# Substitutions in a minibinder against ribose-5-phosphate isomerase

The target is ribose-5-phosphate isomerase from an unclassified Phytomonas.

Target sequence: MVRTIAFASDHTVYGGQEEIAAMIAASGEDVQPLYLGPTTADAVDYPDYAEKVTMAVKAGEADLGILLCWTGIGMSIAANKIHGIRAALCHDQTTARLTRLHNDSNVLCVGYGVVGKEVLRDIITTFLSTEFSNKERHQVRVDKVMALETKTD

Starting binder sequence: SEDRERLERLMEELRELIEQVREEAKELKSAESRKKLARYFREQALEVISQLRDLARDGDISREDRFEAFDVVMEFFDLAEDTEREAPV

The predicted pose of the binder on its target:
């Protein structure tokens, strides 16, 4: 019933967390933001926060995750190192919709300095309100993406 | 335009904060005092950075001015982090 959305950022986004939480909560009925930091303006290392959010998603403590830094790129790279995670860097409503629909992405990454407030709201709302298509062709491709994690020599 | 003039004023405010960081950091010897200085200025910059971001992306602002605003914000964060992380020799 209640969906929990874990989110975190780095210091370049600090100060915006309440506004982002409000966007998450407003995206749908019974959506609960779970902010995983940072809690001061001190400089931080973004992989630490990518790890917090991705681990919450893996453990089922959050249904989806959201990660922000100034460009979103570092968060995307770091999150995708965590097995089980499909993190998508989105820059508009269309990329947010299609990554959910086609790629079953479970973590959204956004560049806080790249998009404006209204575009950020549209990205978040769309990502959280779009379900995976469940089409066989999309599922097969997602399965192949996940298989890359376990490939060996 | 009015948006462009407002953006210029916000960037000048942030540049003034940048100069204050540089000036105050000159006298600090300890890592703890430099960390406190960086935190203080990040907190002072929160509102102006928020307004710069919103105006640069949502306002009637040229591509060139958006890049300049992005760069000034990054200069501030780079300086604050450099101030915090560099120990005196």
């Amino acid at each position: 019933m209640v969906r929990t959305i874990a989110f975190a950022s780095d210091h370049t986004v600090y100060g915006g967390q309440e506004e982002i939480a409000a966007m998450i909560a407003a995206s749908g009925e019974d959506v609960q933001p779970l902010y995983l930091g940072p809690t001061t303006a001190d400089a931080v290392d973004y992989p630490d926060y990518a790890e917090k959010v991705t681990m919450a998603v893996k453990a089922g403590e959050a249904d989806l995750g959201i990660l922000l830094c100034w460009t979103g790129i570092g968060m995307s790279i770091a999150a995708n190192k965590i097995h089980g995670i499909r993190a998508a860097l989105c820059h508009d409503q269309t990329t947010a919709r299609l990554t959910r629909l086609h790629n079953d992405s479970n973590v959204l990454c956004v560049g806080y300095g790249v998009v404006g407030k209204e575009v950020l709201r549209d990205i978040i709302t769309t990502f959280l309100s779009t379900e995976f298509s469940n089409k066989e062709r999309h599922q097969v491709r997602v399965d192949k993406v996940m298989a890359l994690e376990t490939k060996t020599d | 335009s009015e948006d462009r003039e407002r953006l210029e004023r916000l960037m000048e405010e942030l540049r003034e904060l940048i100069e204050q960081v540089r000036e105050e950091a000159k006298e600090l010897k300890s890592a703890e005092s430099r960390k406190k200085l960086a935190r203080y200025f990040r907190e002072q910059a929160l509102e102006v950075i928020s307004q710069l971001r919103d105006l640069a992306r949502d306002g009637d602002i040229s591509r060139e001015d958006r890049f300049e605003a992005f760069d000034v914000v990054m200069e501030f964060f780079d300086l604050a982090e450099d101030t915090e992380r560099e120990a005196p020799v």

Every complex here is a computer model, so the structures and binding outcomes are predicted rather than measured.

## Arg53Val

What happens when Arg53, in the binder's second helix, becomes valine? The substitution is predicted to be severely damaging relative to the starting design, our initial reference. Arginine lies against the target's Trp70 and Tyr112 and hydrogen-bonds to the Tyr112 backbone. Valine is short and has no polar tip, which may explain why the mutant cannot be placed reliably on the target.

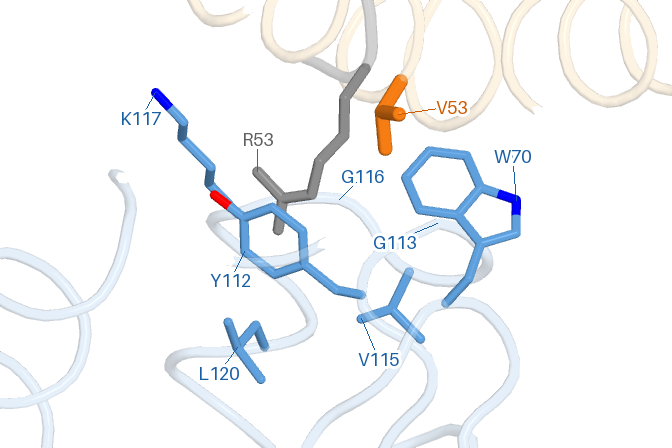
Arg53Val near target Trp70 and Tyr112, with the old side chain gray, the new one orange and target residues blue. Only one of the repeated predictions is pictured each time, with dashes for its possible hydrogen bonds; the text counts only contacts that most of the models share.

## Glu86Gly

How does the binder respond to glycine in place of Glu86, in its terminal loop? The change is predicted to be neutral. Neither residue touches the target consistently, so losing the charge removes no contact. The reference stays as it is.

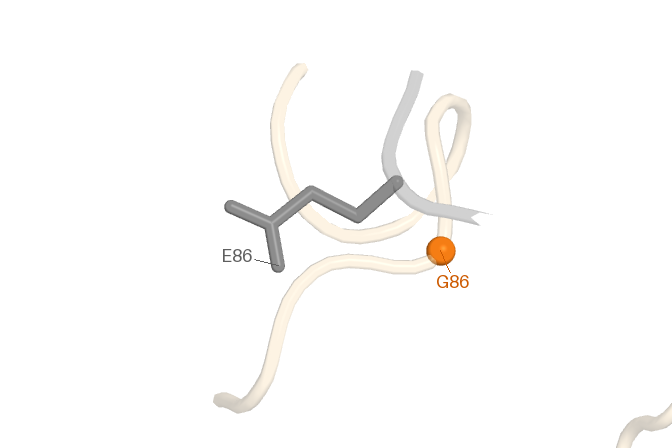
Glu86Gly, with no target residue close enough to draw.

## Arg53Met

Can methionine stand in for the binder's Arg53? This mutant is predicted to be highly deleterious, and its binding position is uncertain. Methionine is long and flexible enough that it might lie along target Trp70 and Tyr112, but it cannot donate arginine's hydrogen bond. Length alone seems insufficient.

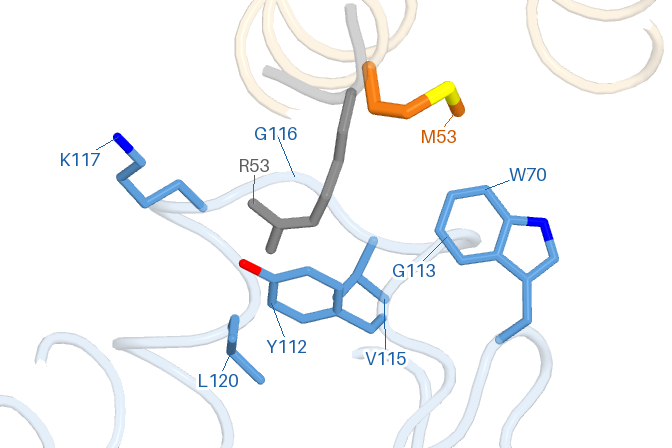
Arg53Met beside target Trp70, Tyr112 and Gly113.

## Arg53Ser

What about serine at binder position 53? It is predicted to be harmful, though less so than valine or methionine. No dependable complex emerges. Serine can hydrogen-bond, but probably lacks the reach to replace arginine against target Trp70 and Tyr112. The contacts do not explain the smaller penalty.

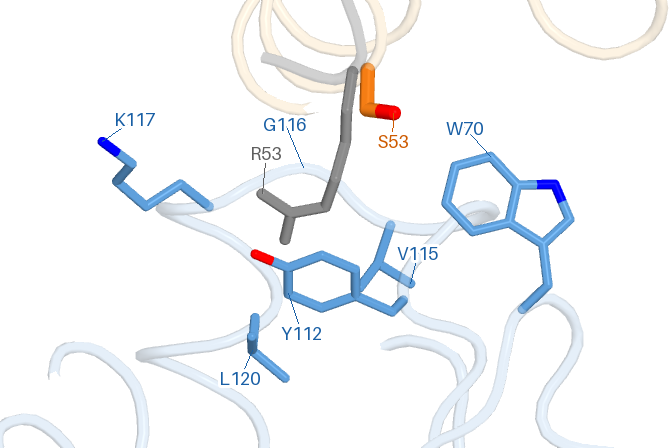
Arg53Ser near target Trp70, Tyr112 and Val115.

## Asp58Asn

What follows from exchanging Asp58 for its amide in the binder's second helix? The substitution is predicted to be damaging. Aspartate rests against target Gly116 and hydrogen-bonds to the backbone of Lys117, while the mutant has no well-defined placement. Asparagine is similar in size but uncharged, and may be a poorer partner for a backbone NH.

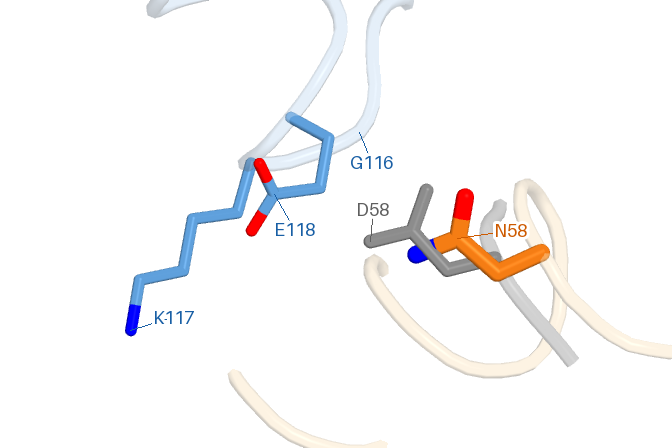
Asp58Asn beside target Gly116, Lys117 and Glu118.

## Arg42Trp and Arg57Thr

How do tryptophan at 42 and threonine at 57 fare together in the binder's second helix? The pair is predicted to be deleterious. In the reference, Arg42 touches target Ala41 and Ala43 and hydrogen-bonds to the Ala41 backbone. Arg57 runs along target Val114, Val115 and Gly116, bonding to the Val114 backbone. The mutant's placement is unreliable, and neither substitution can be blamed individually.

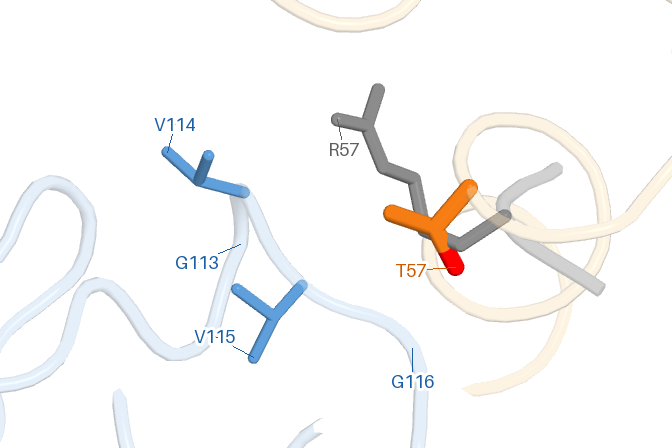
Arg57Thr beside the target segment from Gly113 to Gly116.

## Arg39Asn and Val73Ala

What comes of shortening both Arg39 in the binder's second helix and Val73 in its third? Together they are predicted to be harmful. Arg39 forms a salt bridge with target Asp42, and Val73 leans on target Trp70. Losing either the charge or the hydrophobic bulk could account for the poorly defined complex.

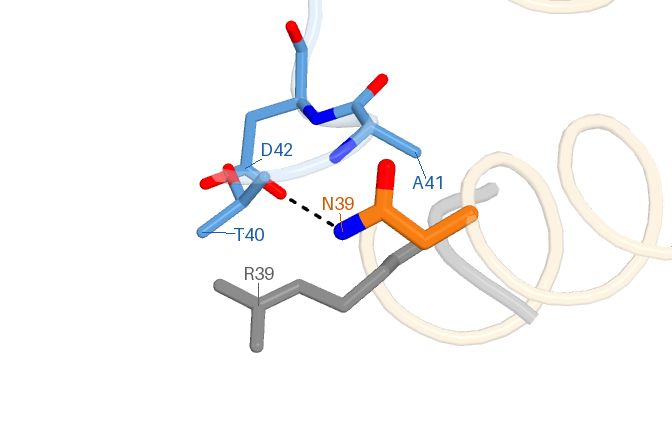
Arg39Asn near target Thr40, Ala41 and Asp42.

## Arg57Asn

What does asparagine do at binder position 57? It is predicted to be strongly advantageous, and this mutant becomes the reference. Asparagine keeps arginine's contacts with target Val114, Val115 and Gly116, but hydrogen-bonds to the backbone of Gly113 instead of Val114. The binder's Arg66 takes over the bond to Val114, and its Phe70 gains contact with that valine. A compact amide may let this target loop settle closer to the binder.

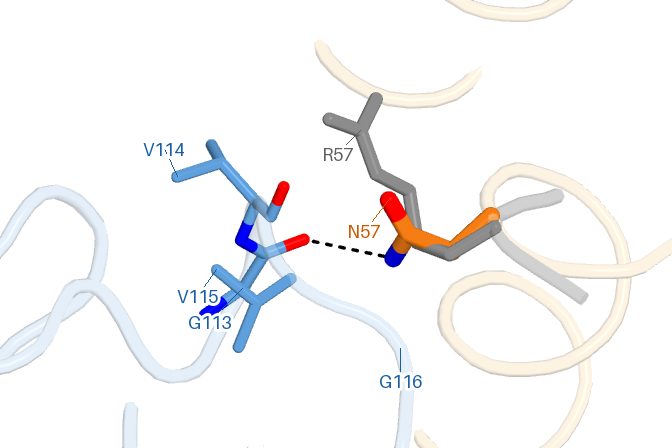
Arg57Asn alongside target Gly113, Val114, Val115 and Gly116.

## Arg66Gln

Can glutamine replace Arg66 in the binder's third helix? The substitution is predicted to be tolerated, without improving on the reference. Arginine's hydrogen bond to the target's Val114 backbone disappears, and glutamine makes no lasting contact. That bond therefore seems dispensable and is unlikely to be the main reason for the Arg57Asn gain.

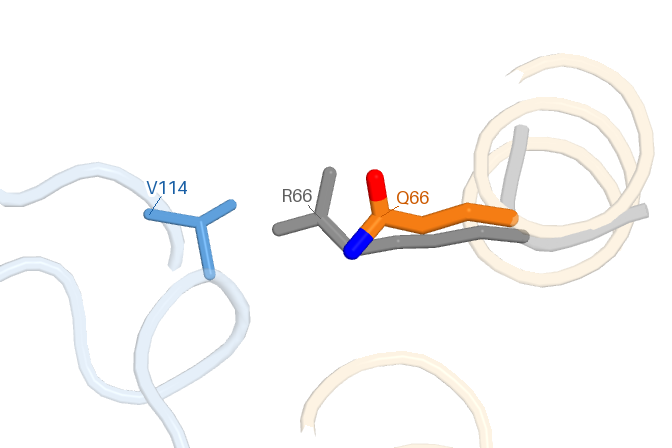
Arg66Gln near target Val114.

## Glu47Pro and Thr83Val

What is the effect of proline at 47 in the binder's second helix, combined with valine at 83 in its third? This mutant is predicted to be neutral, and neither substitution is kept. Both positions lack persistent target contacts before and after. Proline often disrupts helices, but the pair shows no net cost.

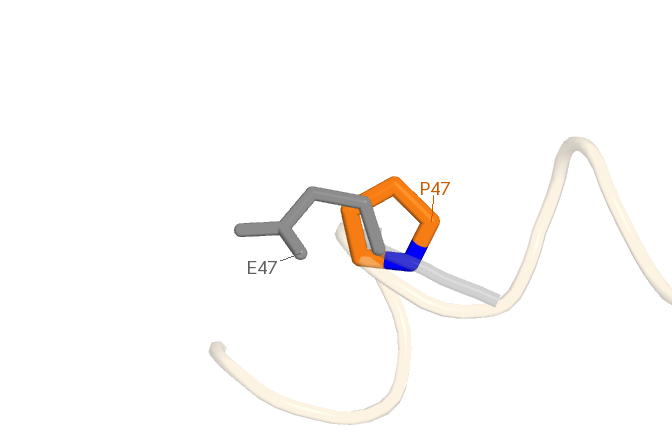
Glu47Pro, with no target residue within drawing range.

## Leu46Phe and Arg63Pro

How does the binder fare with phenylalanine at 46 in its second helix and proline at 63 in its third? The combination is predicted to be beneficial, and both enter the reference. Leu46 touches target Tyr14 and Gly15, and the larger ring extends this contact to Gly16. Position 63 has no regular target partner with either residue. Broader packing against the glycines is a plausible explanation, but proline may also contribute, since the two change together.

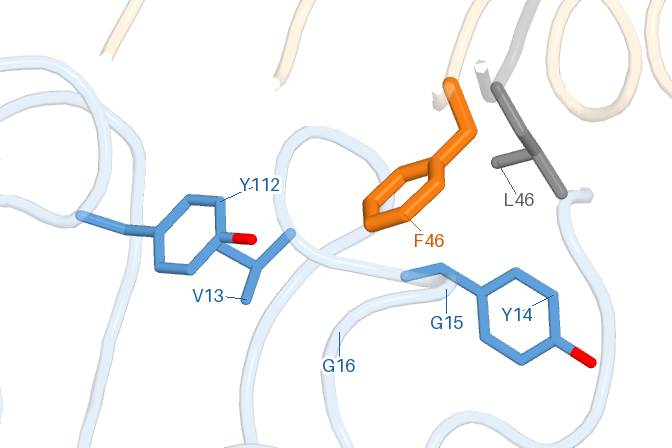
Leu46Phe near target Val13, Tyr14, Gly15, Gly16 and Tyr112.

## Ile49Met

What if Ile49 in the binder's second helix becomes methionine? The change is predicted to be harmless but brings no gain, so isoleucine stays. The more flexible methionine loses isoleucine's contact with target Trp70, while binder Arg53 gains a hydrogen bond to the target's Val115 backbone. The two effects may offset each other.

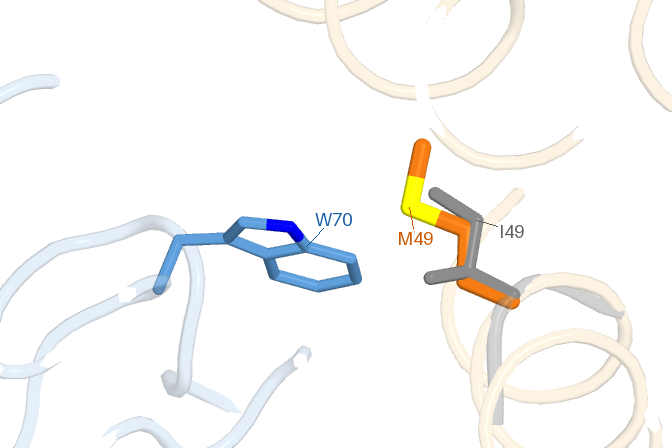
Ile49Met beside target Trp70.

## Lys26Arg

Does it matter whether the binder's first helix has lysine or arginine at 26? The swap is predicted to be neutral and is not carried forward. It preserves the positive charge, and neither side chain engages the target consistently.

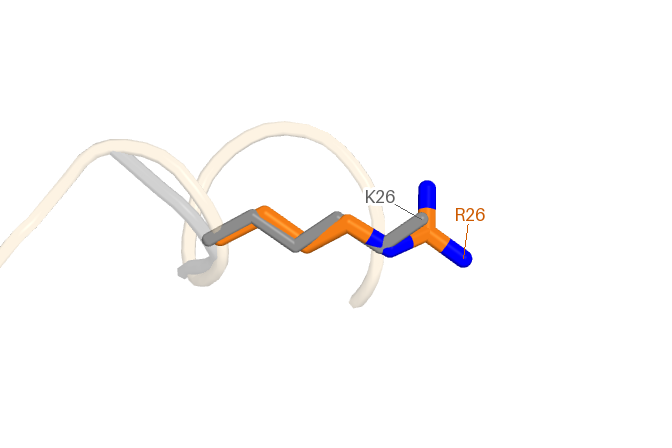
Lys26Arg, with no target residue near enough to show.

## Asn57Leu

Can leucine take the place of the binder's Asn57? It is predicted to be severely deleterious. Leucine is similar in size and still touches target Val114, Val115 and Gly116, but cannot make the hydrogen bonds that asparagine now forms with the Gly113 and Val115 backbone. Binder Arg66 also loses its bond to target Val114, and binder Phe70 shifts from Val114 to Gly113. This loop seems to need its backbone polar groups satisfied as well as covered.

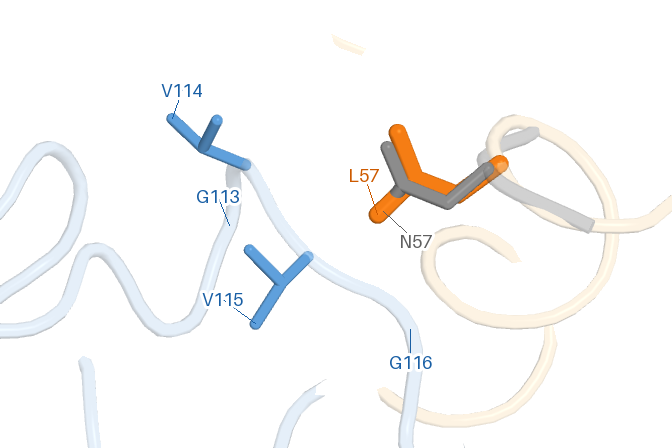
Asn57Leu against target residues Gly113 to Gly116.

## Glu47Pro

What does Glu47Pro do by itself in the current binder? It is predicted to be helpful and joins the reference. Position 47 still makes no sustained contact, but its neighbors change. Binder Phe46 gains target Val13 and Tyr112, binder Ser50 hydrogen-bonds to Tyr112, and binder Arg53 loses its bond to the Tyr112 backbone. Proline may reshape the helix enough to improve the fit. The earlier neutral mutant included Thr83Val and lacked Phe46 and Pro63, so the benefit may depend on context.

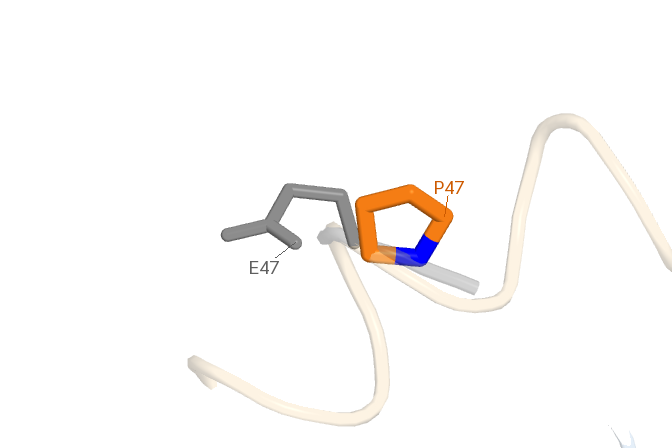
Glu47Pro, with no target residue close enough to appear.

## Arg39Asn

How does Arg39Asn fare as a single substitution in the binder? It is predicted to be damaging, so arginine stays. Arg39 touches target Thr40 and Ala41 and forms a salt bridge with Asp42. Asparagine touches Ala41 and Asp42 and hydrogen-bonds to both the side chain and backbone of Asp42. These neutral bonds apparently do not make up for the lost charge pairing and reach.

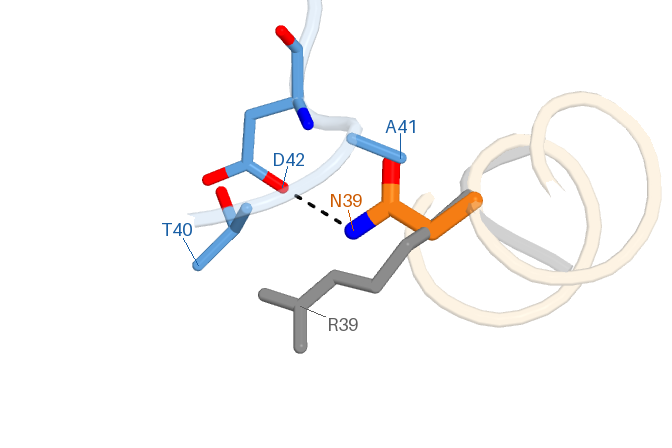
Arg39Asn beside target Thr40, Ala41 and Asp42.

## Arg53Tyr

Can tyrosine do the work of the binder's Arg53? The substitution is predicted to be harmful and is not kept. The ring preserves contact with target Trp70, Tyr112 and Gly113, but arginine's hydrogen bonds to Tyr112 and the Val115 backbone give way to one with the target's Thr12 backbone. Binder Ile49 loses target Trp70, while binder Asp54 gains contact with target Lys117. Taken with valine, methionine and serine, this suggests that the site favors arginine's combination of length and a charged, hydrogen-bonding tip.

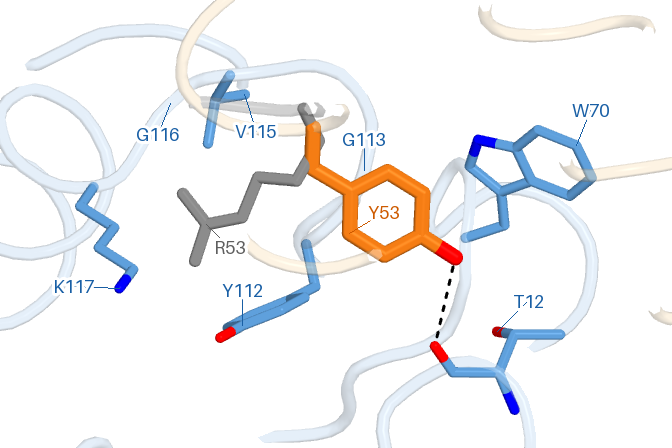
Arg53Tyr among target Thr12, Trp70, Tyr112, Gly113 and Val115.

## What this target wants from a binder

The best design carries Leu46Phe, Glu47Pro, Arg57Asn and Arg63Pro. It is predicted to be highly advantageous compared with the start, and its interface is modeled with confidence.

Final binder sequence: SEDRERLERLMEELRELIEQVREEAKELKSAESRKKLARYFREQAFPVISQLRDLANDGDISPEDRFEAFDVVMEFFDLAEDTEREAPV

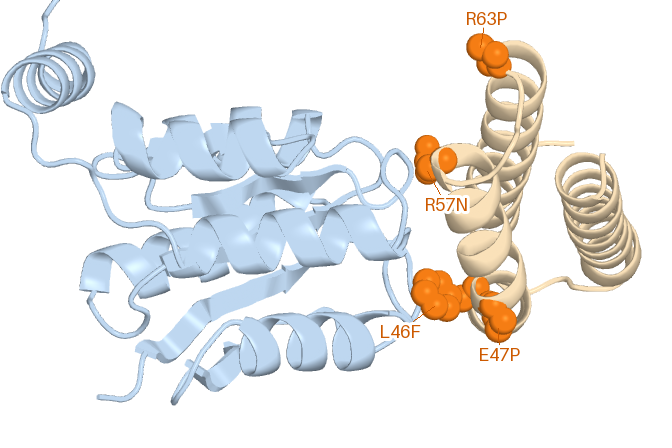
The final complex, with the target pale blue, the binder pale orange and side chains that differ from the start as orange spheres.

The predictions favor a polar anchor on the target loop from Tyr112 to Gly116, supplied by the binder's second helix. Position 53 does best with arginine, which lies against the aromatic residues and hydrogen-bonds to the loop. Position 57 does best with asparagine, whose short amide bonds to the Gly113 and Val115 backbone. At binder position 39, a long, positive side chain is favored opposite target Asp42, which also pairs with binder Lys35.

Hydrophobic contacts surround the anchor. Binder Ile49, Phe70, Val73 and Met74 gather around target Trp70, and binder Phe77 covers target His11 and Thr12, though most of these are not varied individually. Binder Phe46 spans target Val13 to Gly16 and Tyr112. The predictions favor this ring in combination with Pro63, and favor Pro47 once both are present.

The substitutions to avoid, according to the predictions, are those that replace Arg53, put leucine at 57 or remove the charge at 39. Neutralizing Asp58 is also unfavorable in the starting design, although binder Asp54 makes the bond to the target's Lys117 backbone in the final one. Binder positions 26, 49, 66 and 86 are predicted to accept the substitutions tried, with no gain.